# Side-chain swaps in a nanobody against an XRE-family regulator

The starting design is a nanobody (VHH) modelled against the strands and neighbouring helices of a Micrococcales transcriptional regulator with an XRE-family helix-turn-helix domain. Every structure and binding outcome described here is computed rather than measured.

Target sequence, which may be one domain of the protein: MNETVTLKINGPTVRVIRERTGMSLTDLAARTGADKGTISRIETGQRRSSIMMLRRIAYALSVPLEAISYPVMVTKK

Starting nanobody: QLQLVESGGGLVQAGGSMRLSCAASRNSIYSYGGWHRQAPGKQRELVAKIFAGRTSYADSVKGRFTISRDNTKNTVYLQMNSLKVEDTAVYYCAALDVQDLRTYWGQGTQVTVSS

This is the structural model for those sequences.
């Protein structure tokens, strides 16, 4: 099979969860090893997240990956 | 490495029912489970998927097929009711293992619906 399922980050959901827990952009950036601008662009959909960054964000927000992602079927070239 | 084994396929008359199973080779929890099918001469198509308790179906099977999972058995199911000759295909399961974030595919099971 040359198709794979990958997880894409749901940026708006990341923002909602972060804000509801009282966590600042600076706090989430520090916890994930990213800069604040990167987190902001991920939350607004202006930047995609790597799978590894998705995991770090989920951990920092104390949620499972599934809470902040959606599945996409992709074909390898 | 996770292995997926499909079972439950075979020959069935139109209007009949069949349940496919996709069992994982180790005790893990899928984040994604999906069933795809490929009929002769056609492209493989997504039939049904389940992700975080949410299900989605191809229009051609809505109301007739149900995807479900049993995490205690590491198994994803496809219940197929009101089968049609057009449902004849090789059915493949796909899963995403959250531990290594890789997609795994089964070997496929043939479903043949006769009139």
């Amino acid at each position: 099979m040359n198709e794979t399922v990958t997880l894409k980050i749901n940026g708006p959901t990341v923002r909602v969860i972060r804000e509801r827990t009282g966590m600042s952009l600076t706090d989430l950036a520090a916890r994930t090893g990213a800069d604040k601008g990167t987190i902001s662009r991920i939350e607004t959909g202006q930047r995609r997240s790597s799978i590894m960054m998705l995991r770090r964000i989920a951990y920092a927000l104390s949620v499972p990956l599934e809470a902040i992602s959606y599945p996409v079927m992709v074909t390898k070239k | 490495q996770l292995q997926l084994v499909e079972s439950g396929g075979g020959l069935v008359q139109a209007g009949g029912s069949m349940r496919l199973s996709c069992a994982a080779s180790r005790n893990s929890i899928y984040s994604y489970g999906g069933w795809h099918r490929q009929a002769p001469g056609k492209q493989r198509e997504l039939v049904a998927k389940i992700f975080a308790g949410r299900t989605s179906y191809a229009d051609s099977v809505k109301g007739r097929f149900t995807i479900s999972r049993d995490n205690t058995k590491n198994t994803v199911y496809l219940q197929m009711n009101s089968l049609k000759v057009e449902d004849t295909a090789v059915y493949y399961c796909a899963a995403l293992d959250v531990q290594d974030l890789r997609t795994y595919w089964g070997q496929g099971t043939q479903v043949t619906v006769s009139s």

Residues are numbered sequentially along each chain, not by an antibody scheme.

All three binding loops reach the target. In CDR1, Ser31 rests against target Glu66, and Tyr32 against target Val5 and Pro71. In CDR2, Phe51 spans target Leu7, Glu66, Ser69, Tyr70 and Pro71, while Ala52 also meets Glu66. In CDR3, Leu96 and Thr103 lie along the target strand that holds Val5, Leu101 touches Ile51 and Arg55 on a target helix, and the Val98 backbone hydrogen bonds to that arginine. Framework residues Arg44, Tyr92 and Trp105 gather around the target's N-terminus.

Each trial makes one or two swaps in the running best, initially the starting design, and only an improvement is carried forward.

## Trial 1: Thr103Phe

Thr103Phe is predicted to weaken binding greatly. The binder's Thr103 sits against target Thr4 and hydrogen bonds to the backbone of target Val5, whereas the variant has no reliable docking position. Phenylalanine has no hydroxyl to make that bond, and its ring may be too large to lie so near the strand.

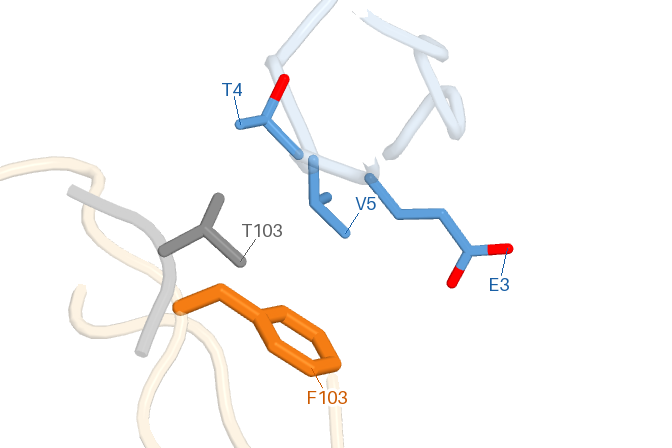
Thr103Phe beside target Glu3, Thr4 and Val5, with the old side chain in gray, the new one in orange and target residues in blue. These views use one predicted model apiece and draw its polar contacts as dashes; the text counts only contacts that most of the models share.

## Trial 2: Leu96Arg + Leu101Val

With Leu96Arg + Leu101Val, predicted binding is far weaker. These CDR3 leucines cover separate patches: Leu96 meets target Val5 and Leu7, and Leu101 meets target Ile51 and Arg55. The variant cannot be placed with confidence. A charge on the first patch or a shorter reach to the second could be responsible.

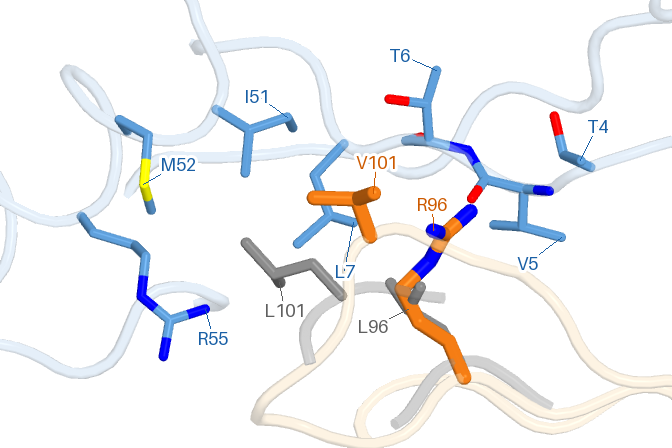
Leu96Arg + Leu101Val laid onto the earlier pose, near target Val5, Leu7, Ile51 and Arg55.

## Trial 3: Ser31Arg

Ser31Arg is predicted to weaken binding. Because the binder's Ser31 touches target Glu66, arginine might seem well placed for a salt bridge. Yet no dependable complex emerges, so the contacts cannot explain the loss. A nearby opposite charge does not guarantee a useful pairing.

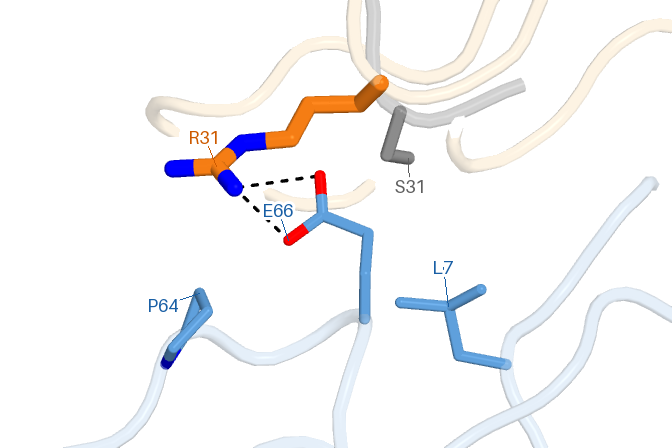
Ser31Arg with target Leu7, Pro64 and Glu66.

## Trial 4: Thr103Leu

Thr103Leu sharply weakens computed binding and leaves the binder's placement uncertain. Leucine is smaller than phenylalanine but equally unable to replace threonine's hydrogen bond to the target Val5 backbone. Together, the two results suggest that this strand needs a small, polar partner here.

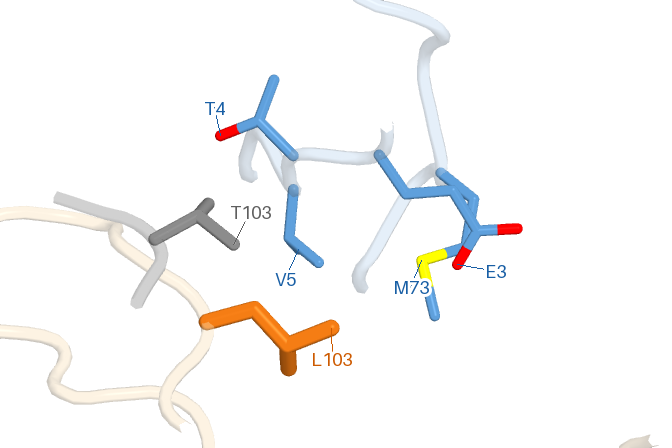
Thr103Leu among target Glu3, Thr4, Val5 and Met73.

## Trial 5: Tyr32Ser

Tyr32Ser is expected to weaken binding severely. The CDR1 tyrosine lies against target Val5 and Pro71, and without it the modelled complex is unreliable. Serine keeps a hydroxyl but gives up the ring, which is probably what covers those two nonpolar residues.

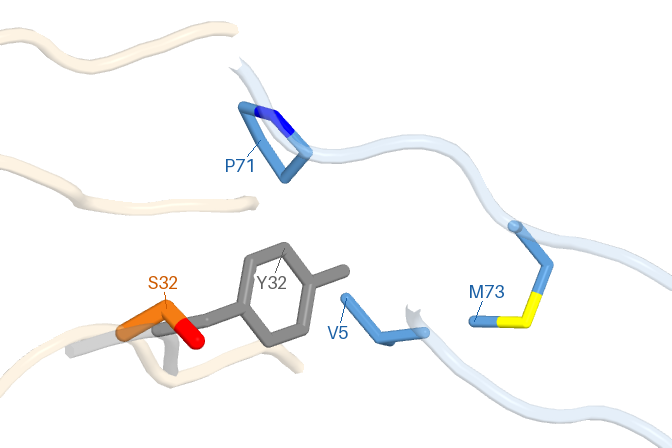
Tyr32Ser superimposed on the earlier pose, with target Val5, Pro71 and Met73.

## Trial 6: Leu101Glu + Thr103Trp

For Leu101Glu + Thr103Trp, the prediction is much weaker binding, with no trustworthy arrangement of the two chains. Glutamate brings a charge to where leucine met target Ile51 and Arg55, and tryptophan removes the hydroxyl that bonded to the target Val5 backbone. Earlier swaps of the binder's Thr103 were damaging alone, so this pair says little about the glutamate.

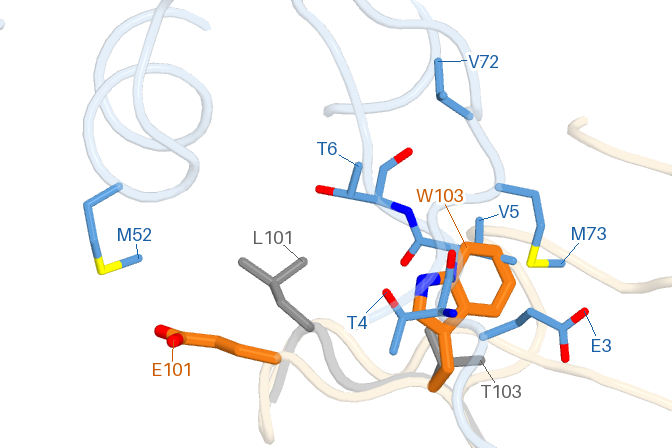
Leu101Glu + Thr103Trp laid onto the earlier pose, near target Thr4, Val5, Met52 and Met73.

## Trial 7: Tyr30Phe + Val98Lys

Tyr30Phe + Val98Lys is predicted to strengthen binding, and both swaps enter the running best. In CDR3, Val98 offered only a backbone hydrogen bond to target Arg55, whereas Lys98 forms a salt bridge with target Glu66. The binder's Ser31 also gains a hydrogen bond to that glutamate.

Neither ring at CDR1 position 30 makes a lasting target contact. The long, flexible lysine reaching an opposite charge is therefore the likelier explanation, although neither swap is tested alone.

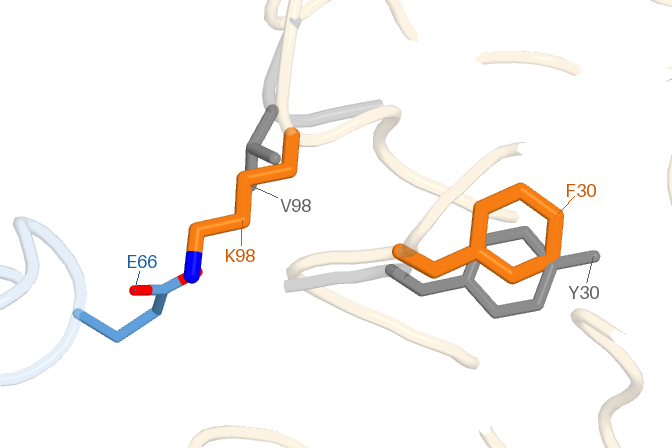
Tyr30Phe + Val98Lys, shown with target Glu66.

## Trial 8: Phe51Trp

Phe51Trp weakens predicted binding. Tryptophan retains phenylalanine's contacts with target Leu7, Glu66, Ser69, Tyr70 and Pro71, and adds a hydrogen bond to the Ser69 backbone. Framework Trp105 also picks up contact with target Glu3. These changes do not account for the loss, though the larger ring may fit less comfortably. More contacts need not mean a better design.

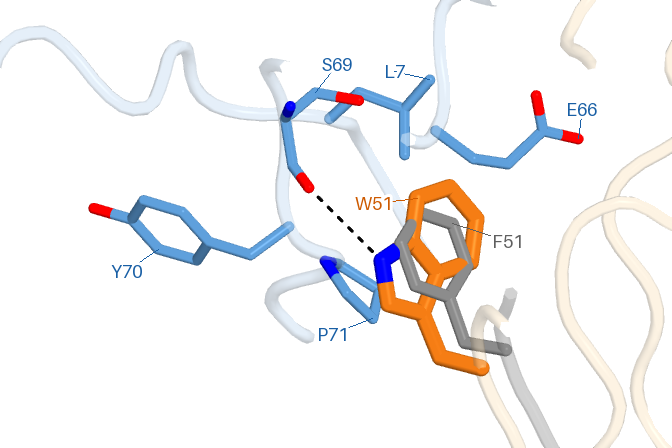
Phe51Trp against target Leu7, Glu66, Ser69, Tyr70 and Pro71.

## Trial 9: Ser31Asp + Tyr32His

Ser31Asp + Tyr32His is predicted to weaken binding substantially, and the variant finds no convincing position on the target. Aspartate may repel target Glu66, to which serine was hydrogen bonded. Histidine offers target Val5 and Pro71 a smaller, more polar ring than tyrosine. Either CDR1 change could contribute.

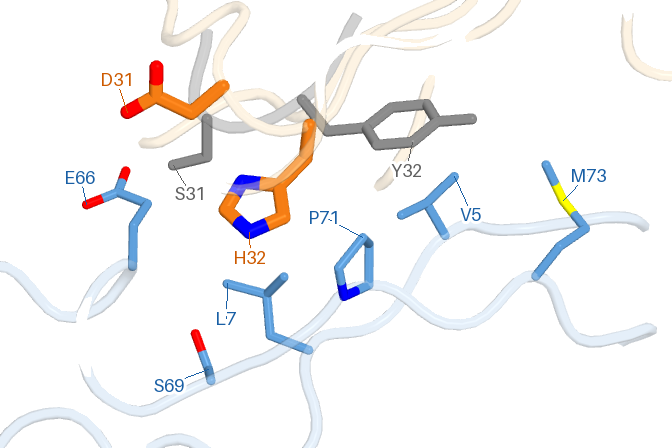
Ser31Asp + Tyr32His overlaid on the earlier pose, with target Val5, Leu7, Glu66 and Pro71.

## Trial 10: Phe51Pro + Ala52Lys

Phe51Pro + Ala52Lys brings a steep fall in predicted binding. Proline removes the ring that spanned the target patch around Leu7 and Pro71, and may distort the CDR2 backbone. Lysine replaces an alanine that only grazes target Glu66. The new interface is too uncertain to read, and the two effects cannot be separated.

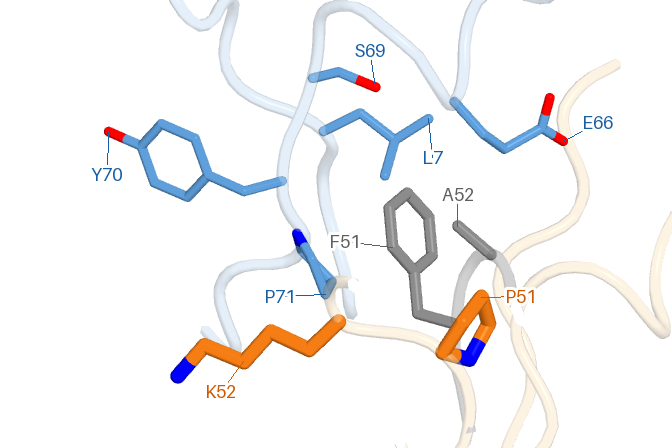
Phe51Pro + Ala52Lys laid onto the earlier pose, beside target Leu7, Glu66, Ser69, Tyr70 and Pro71.

## Trial 11: Phe51Gln

Phe51Gln is computed to weaken binding greatly, leaving no well-defined complex. This single swap shows that replacing the CDR2 ring can be enough for a large loss. A flexible, polar amide is presumably a poor substitute for a flat, nonpolar face against target Leu7, Tyr70 and Pro71.

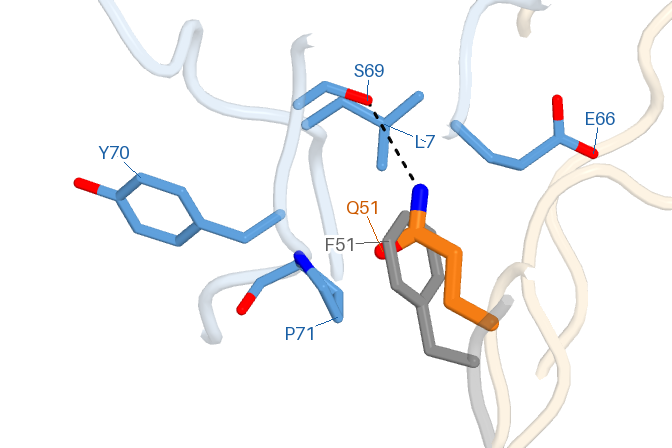
Phe51Gln with target Leu7, Glu66, Ser69, Tyr70 and Pro71.

## Trial 12: Ser31Tyr

Ser31Tyr leaves predicted binding about the same, so the running best keeps serine. Tyrosine still touches target Glu66 and extends to target Leu7 and Leu65, but serine's hydrogen bond is gone. So is one between the binder's Gln99 backbone and target Arg55. The added nonpolar contact may roughly offset the lost bonds.

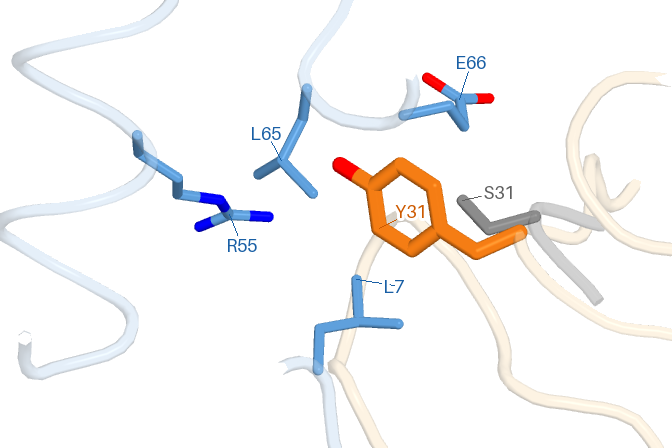
Ser31Tyr with target Leu7, Arg55, Leu65 and Glu66.

## Trial 13: Ser31Ile + Leu96Ile

Ser31Ile + Leu96Ile strengthens modelled binding and becomes the running best. The binder's Ile31 trades the hydrogen bond to target Glu66 for contact across target Leu7, Leu65 and Glu66. In CDR3, Ile96 keeps leucine's contacts with target Val5 and Leu7 and adds Thr6 between them. Framework His36 also comes to touch target Met73.

Isoleucine is the same size as leucine but branches closer to the backbone, a shape that may fit this strand better. This trial alone cannot say which swap matters.

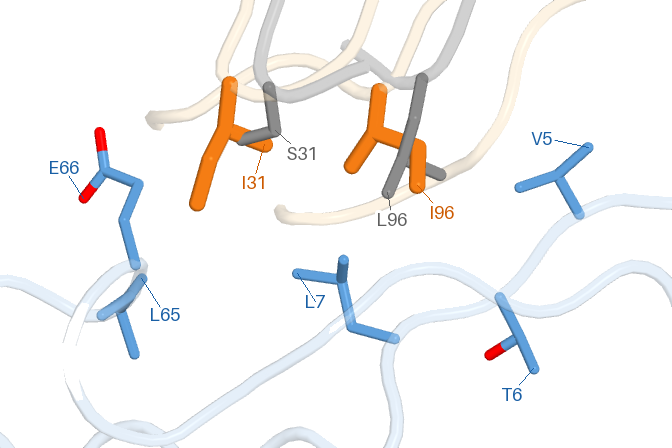
Ser31Ile + Leu96Ile beside target Val5, Thr6, Leu7, Leu65 and Glu66.

## Trial 14: Ile31Ser

Ile31Ser makes no appreciable difference to predicted binding, and Ile31 stays. Serine regains its hydrogen bond to target Glu66 while giving up target Leu7 and Leu65, and the binder's Ala52 loses contact with the glutamate. Undoing half of the previous pair costs little, which points to Leu96Ile as the main source of that gain.

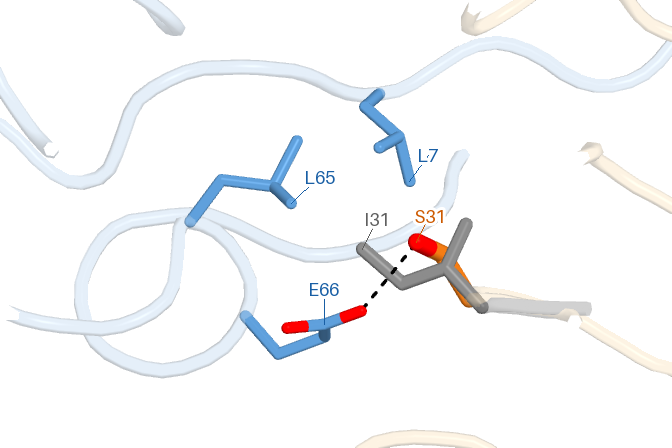
Ile31Ser near target Leu7, Leu65 and Glu66.

## Trial 15: Tyr32Arg

With Tyr32Arg, binding is predicted to weaken drastically, and the binder's position is unresolved. Arginine has the length that serine lacked, but it puts a charge where tyrosine met target Val5 and Pro71. Both results fit a preference for a broad, uncharged ring at this CDR1 position.

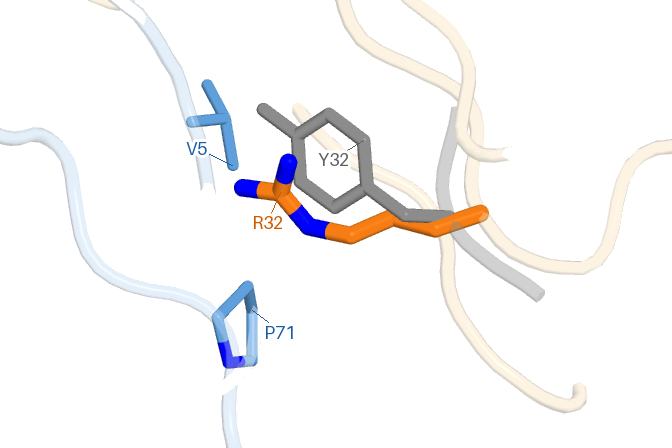
Tyr32Arg superimposed on the earlier pose, with target Val5 and Pro71.

## Trial 16: Gln99Trp

Gln99Trp leaves computed binding essentially unchanged and is not carried forward. Either residue at this CDR3 position hydrogen bonds to target Arg55 through its own backbone. That bond needs no particular side chain, which probably explains why such a large change is tolerated.

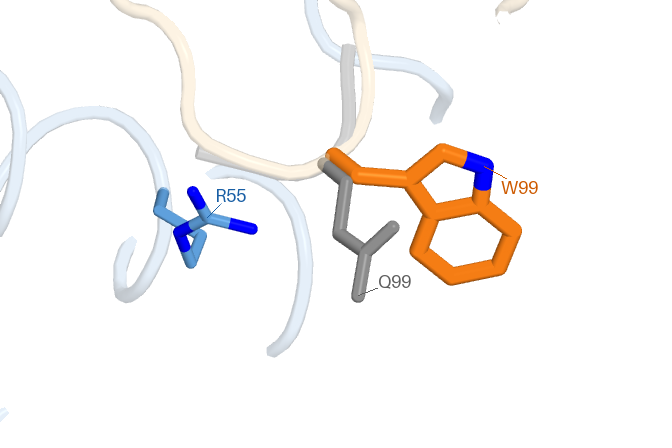
Gln99Trp beside target Arg55.

## Trial 17: Phe51Tyr + Ala52Arg

Phe51Tyr + Ala52Arg is predicted to weaken binding. Locally, CDR2 gains contacts: Tyr51 keeps the ring's partners and hydrogen bonds to target Ser69, while Arg52 touches target Ala67 as well as Glu66. Elsewhere, the binder's Ile31 loses target Leu7 and Leu65, and its Lys98 loses the salt bridge to target Glu66.

Arginine may compete with lysine for the glutamate, though the tyrosine could also be responsible. A swap has to be judged across the whole interface.

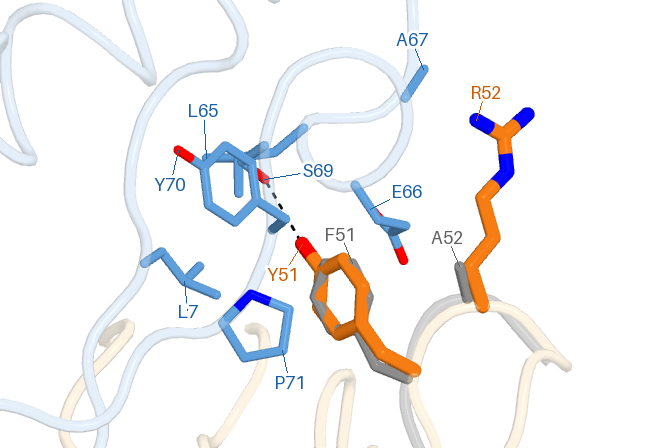
Phe51Tyr + Ala52Arg with target Leu7, Leu65, Glu66, Ala67 and Ser69.

## Trial 18: Gly33Met

Gly33Met is predicted to strengthen binding and joins the running best. Neither glycine nor methionine at this CDR1 position touches the target consistently, so the contacts do not explain the gain. Replacing a flexible glycine might steady the backbone next to the binder's Tyr32, or fill space within the nanobody.

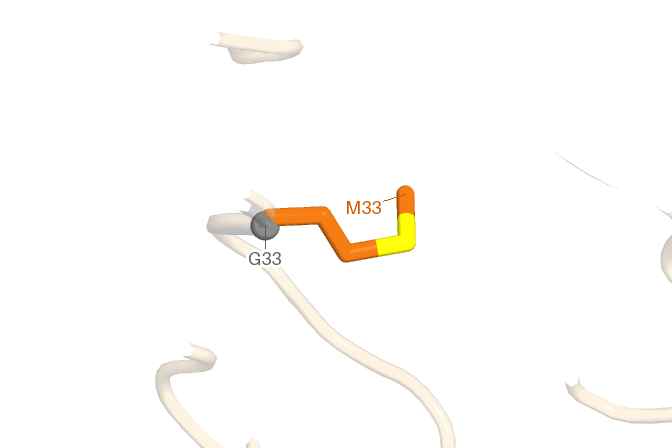
Gly33Met, with no target residue close enough to be drawn.

## Trial 19: Phe51Arg

Phe51Arg greatly weakens predicted binding. Arginine hydrogen bonds to the backbones of target Glu66 and Ser69 and still lies against Glu66 and Pro71, but it loses the ring's packing against target Leu7, Ser69 and Tyr70. New polar bonds apparently cannot make up for phenylalanine's fit on this patch.

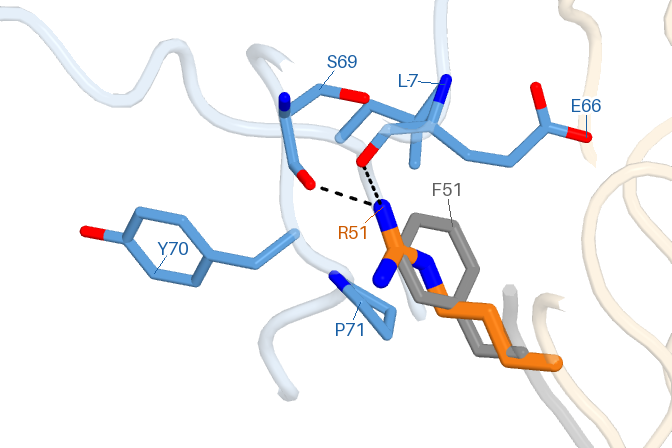
Phe51Arg among target Leu7, Glu66, Ser69, Tyr70 and Pro71.

## The final design

The best design overall comes from trial 18 and carries Tyr30Phe + Ser31Ile + Gly33Met + Leu96Ile + Val98Lys. It is predicted to bind far more strongly than the start, and its interface is modelled with confidence.

Final nanobody: QLQLVESGGGLVQAGGSMRLSCAASRNSIFIYMGWHRQAPGKQRELVAKIFAGRTSYADSVKGRFTISRDNTKNTVYLQMNSLKVEDTAVYYCAAIDKQDLRTYWGQGTQVTVSS

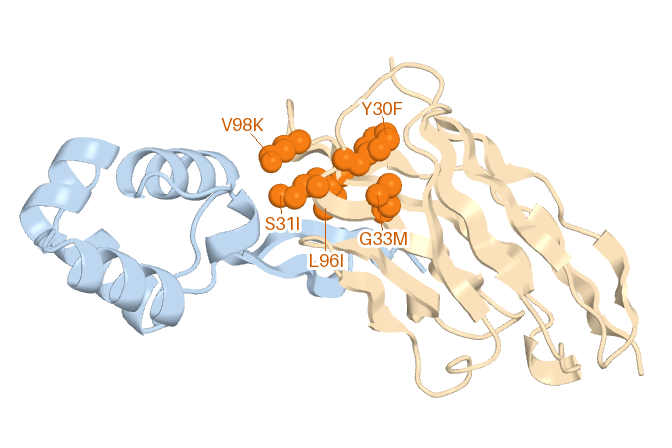
The whole final complex, with the target in pale blue, the binder in pale orange and the side chains that differ from the start as orange spheres.

## What this target wants from a binder

The predictions favor closely fitting nonpolar side chains over target Val5, Leu7 and Pro71. The binder supplies these through Tyr32, Phe51 and Ile96. Tyrosine does much better at 32 than serine or arginine, phenylalanine outperforms every variant tried at 51, and isoleucine appears preferable to leucine at 96. The binder's Leu101 extends this cover to target Ile51, Arg55 and Leu65, although it is never varied alone. Framework residues, including His36 and Trp105, add contacts whose importance is untested.

Among polar contacts, the predictions favor a small hydroxyl-bearing residue, threonine, at binder position 103 to bond with the target Val5 backbone. They also support Lys98 paired with target Glu66, with the caution that it arrives together with Phe30. Binder position 31 accepts serine, tyrosine or isoleucine, and position 99 accepts glutamine or tryptophan. Methionine is favored over glycine at 33 despite making no steady contact.

The swaps to avoid, on these predictions, are bulky nonpolar residues at binder position 103, loss of the ring at 32 or 51, a larger ring at 51, and arginine at 31. An extra hydrogen bond is unlikely to help if it comes at the cost of the nonpolar fit or the salt bridge to target Glu66.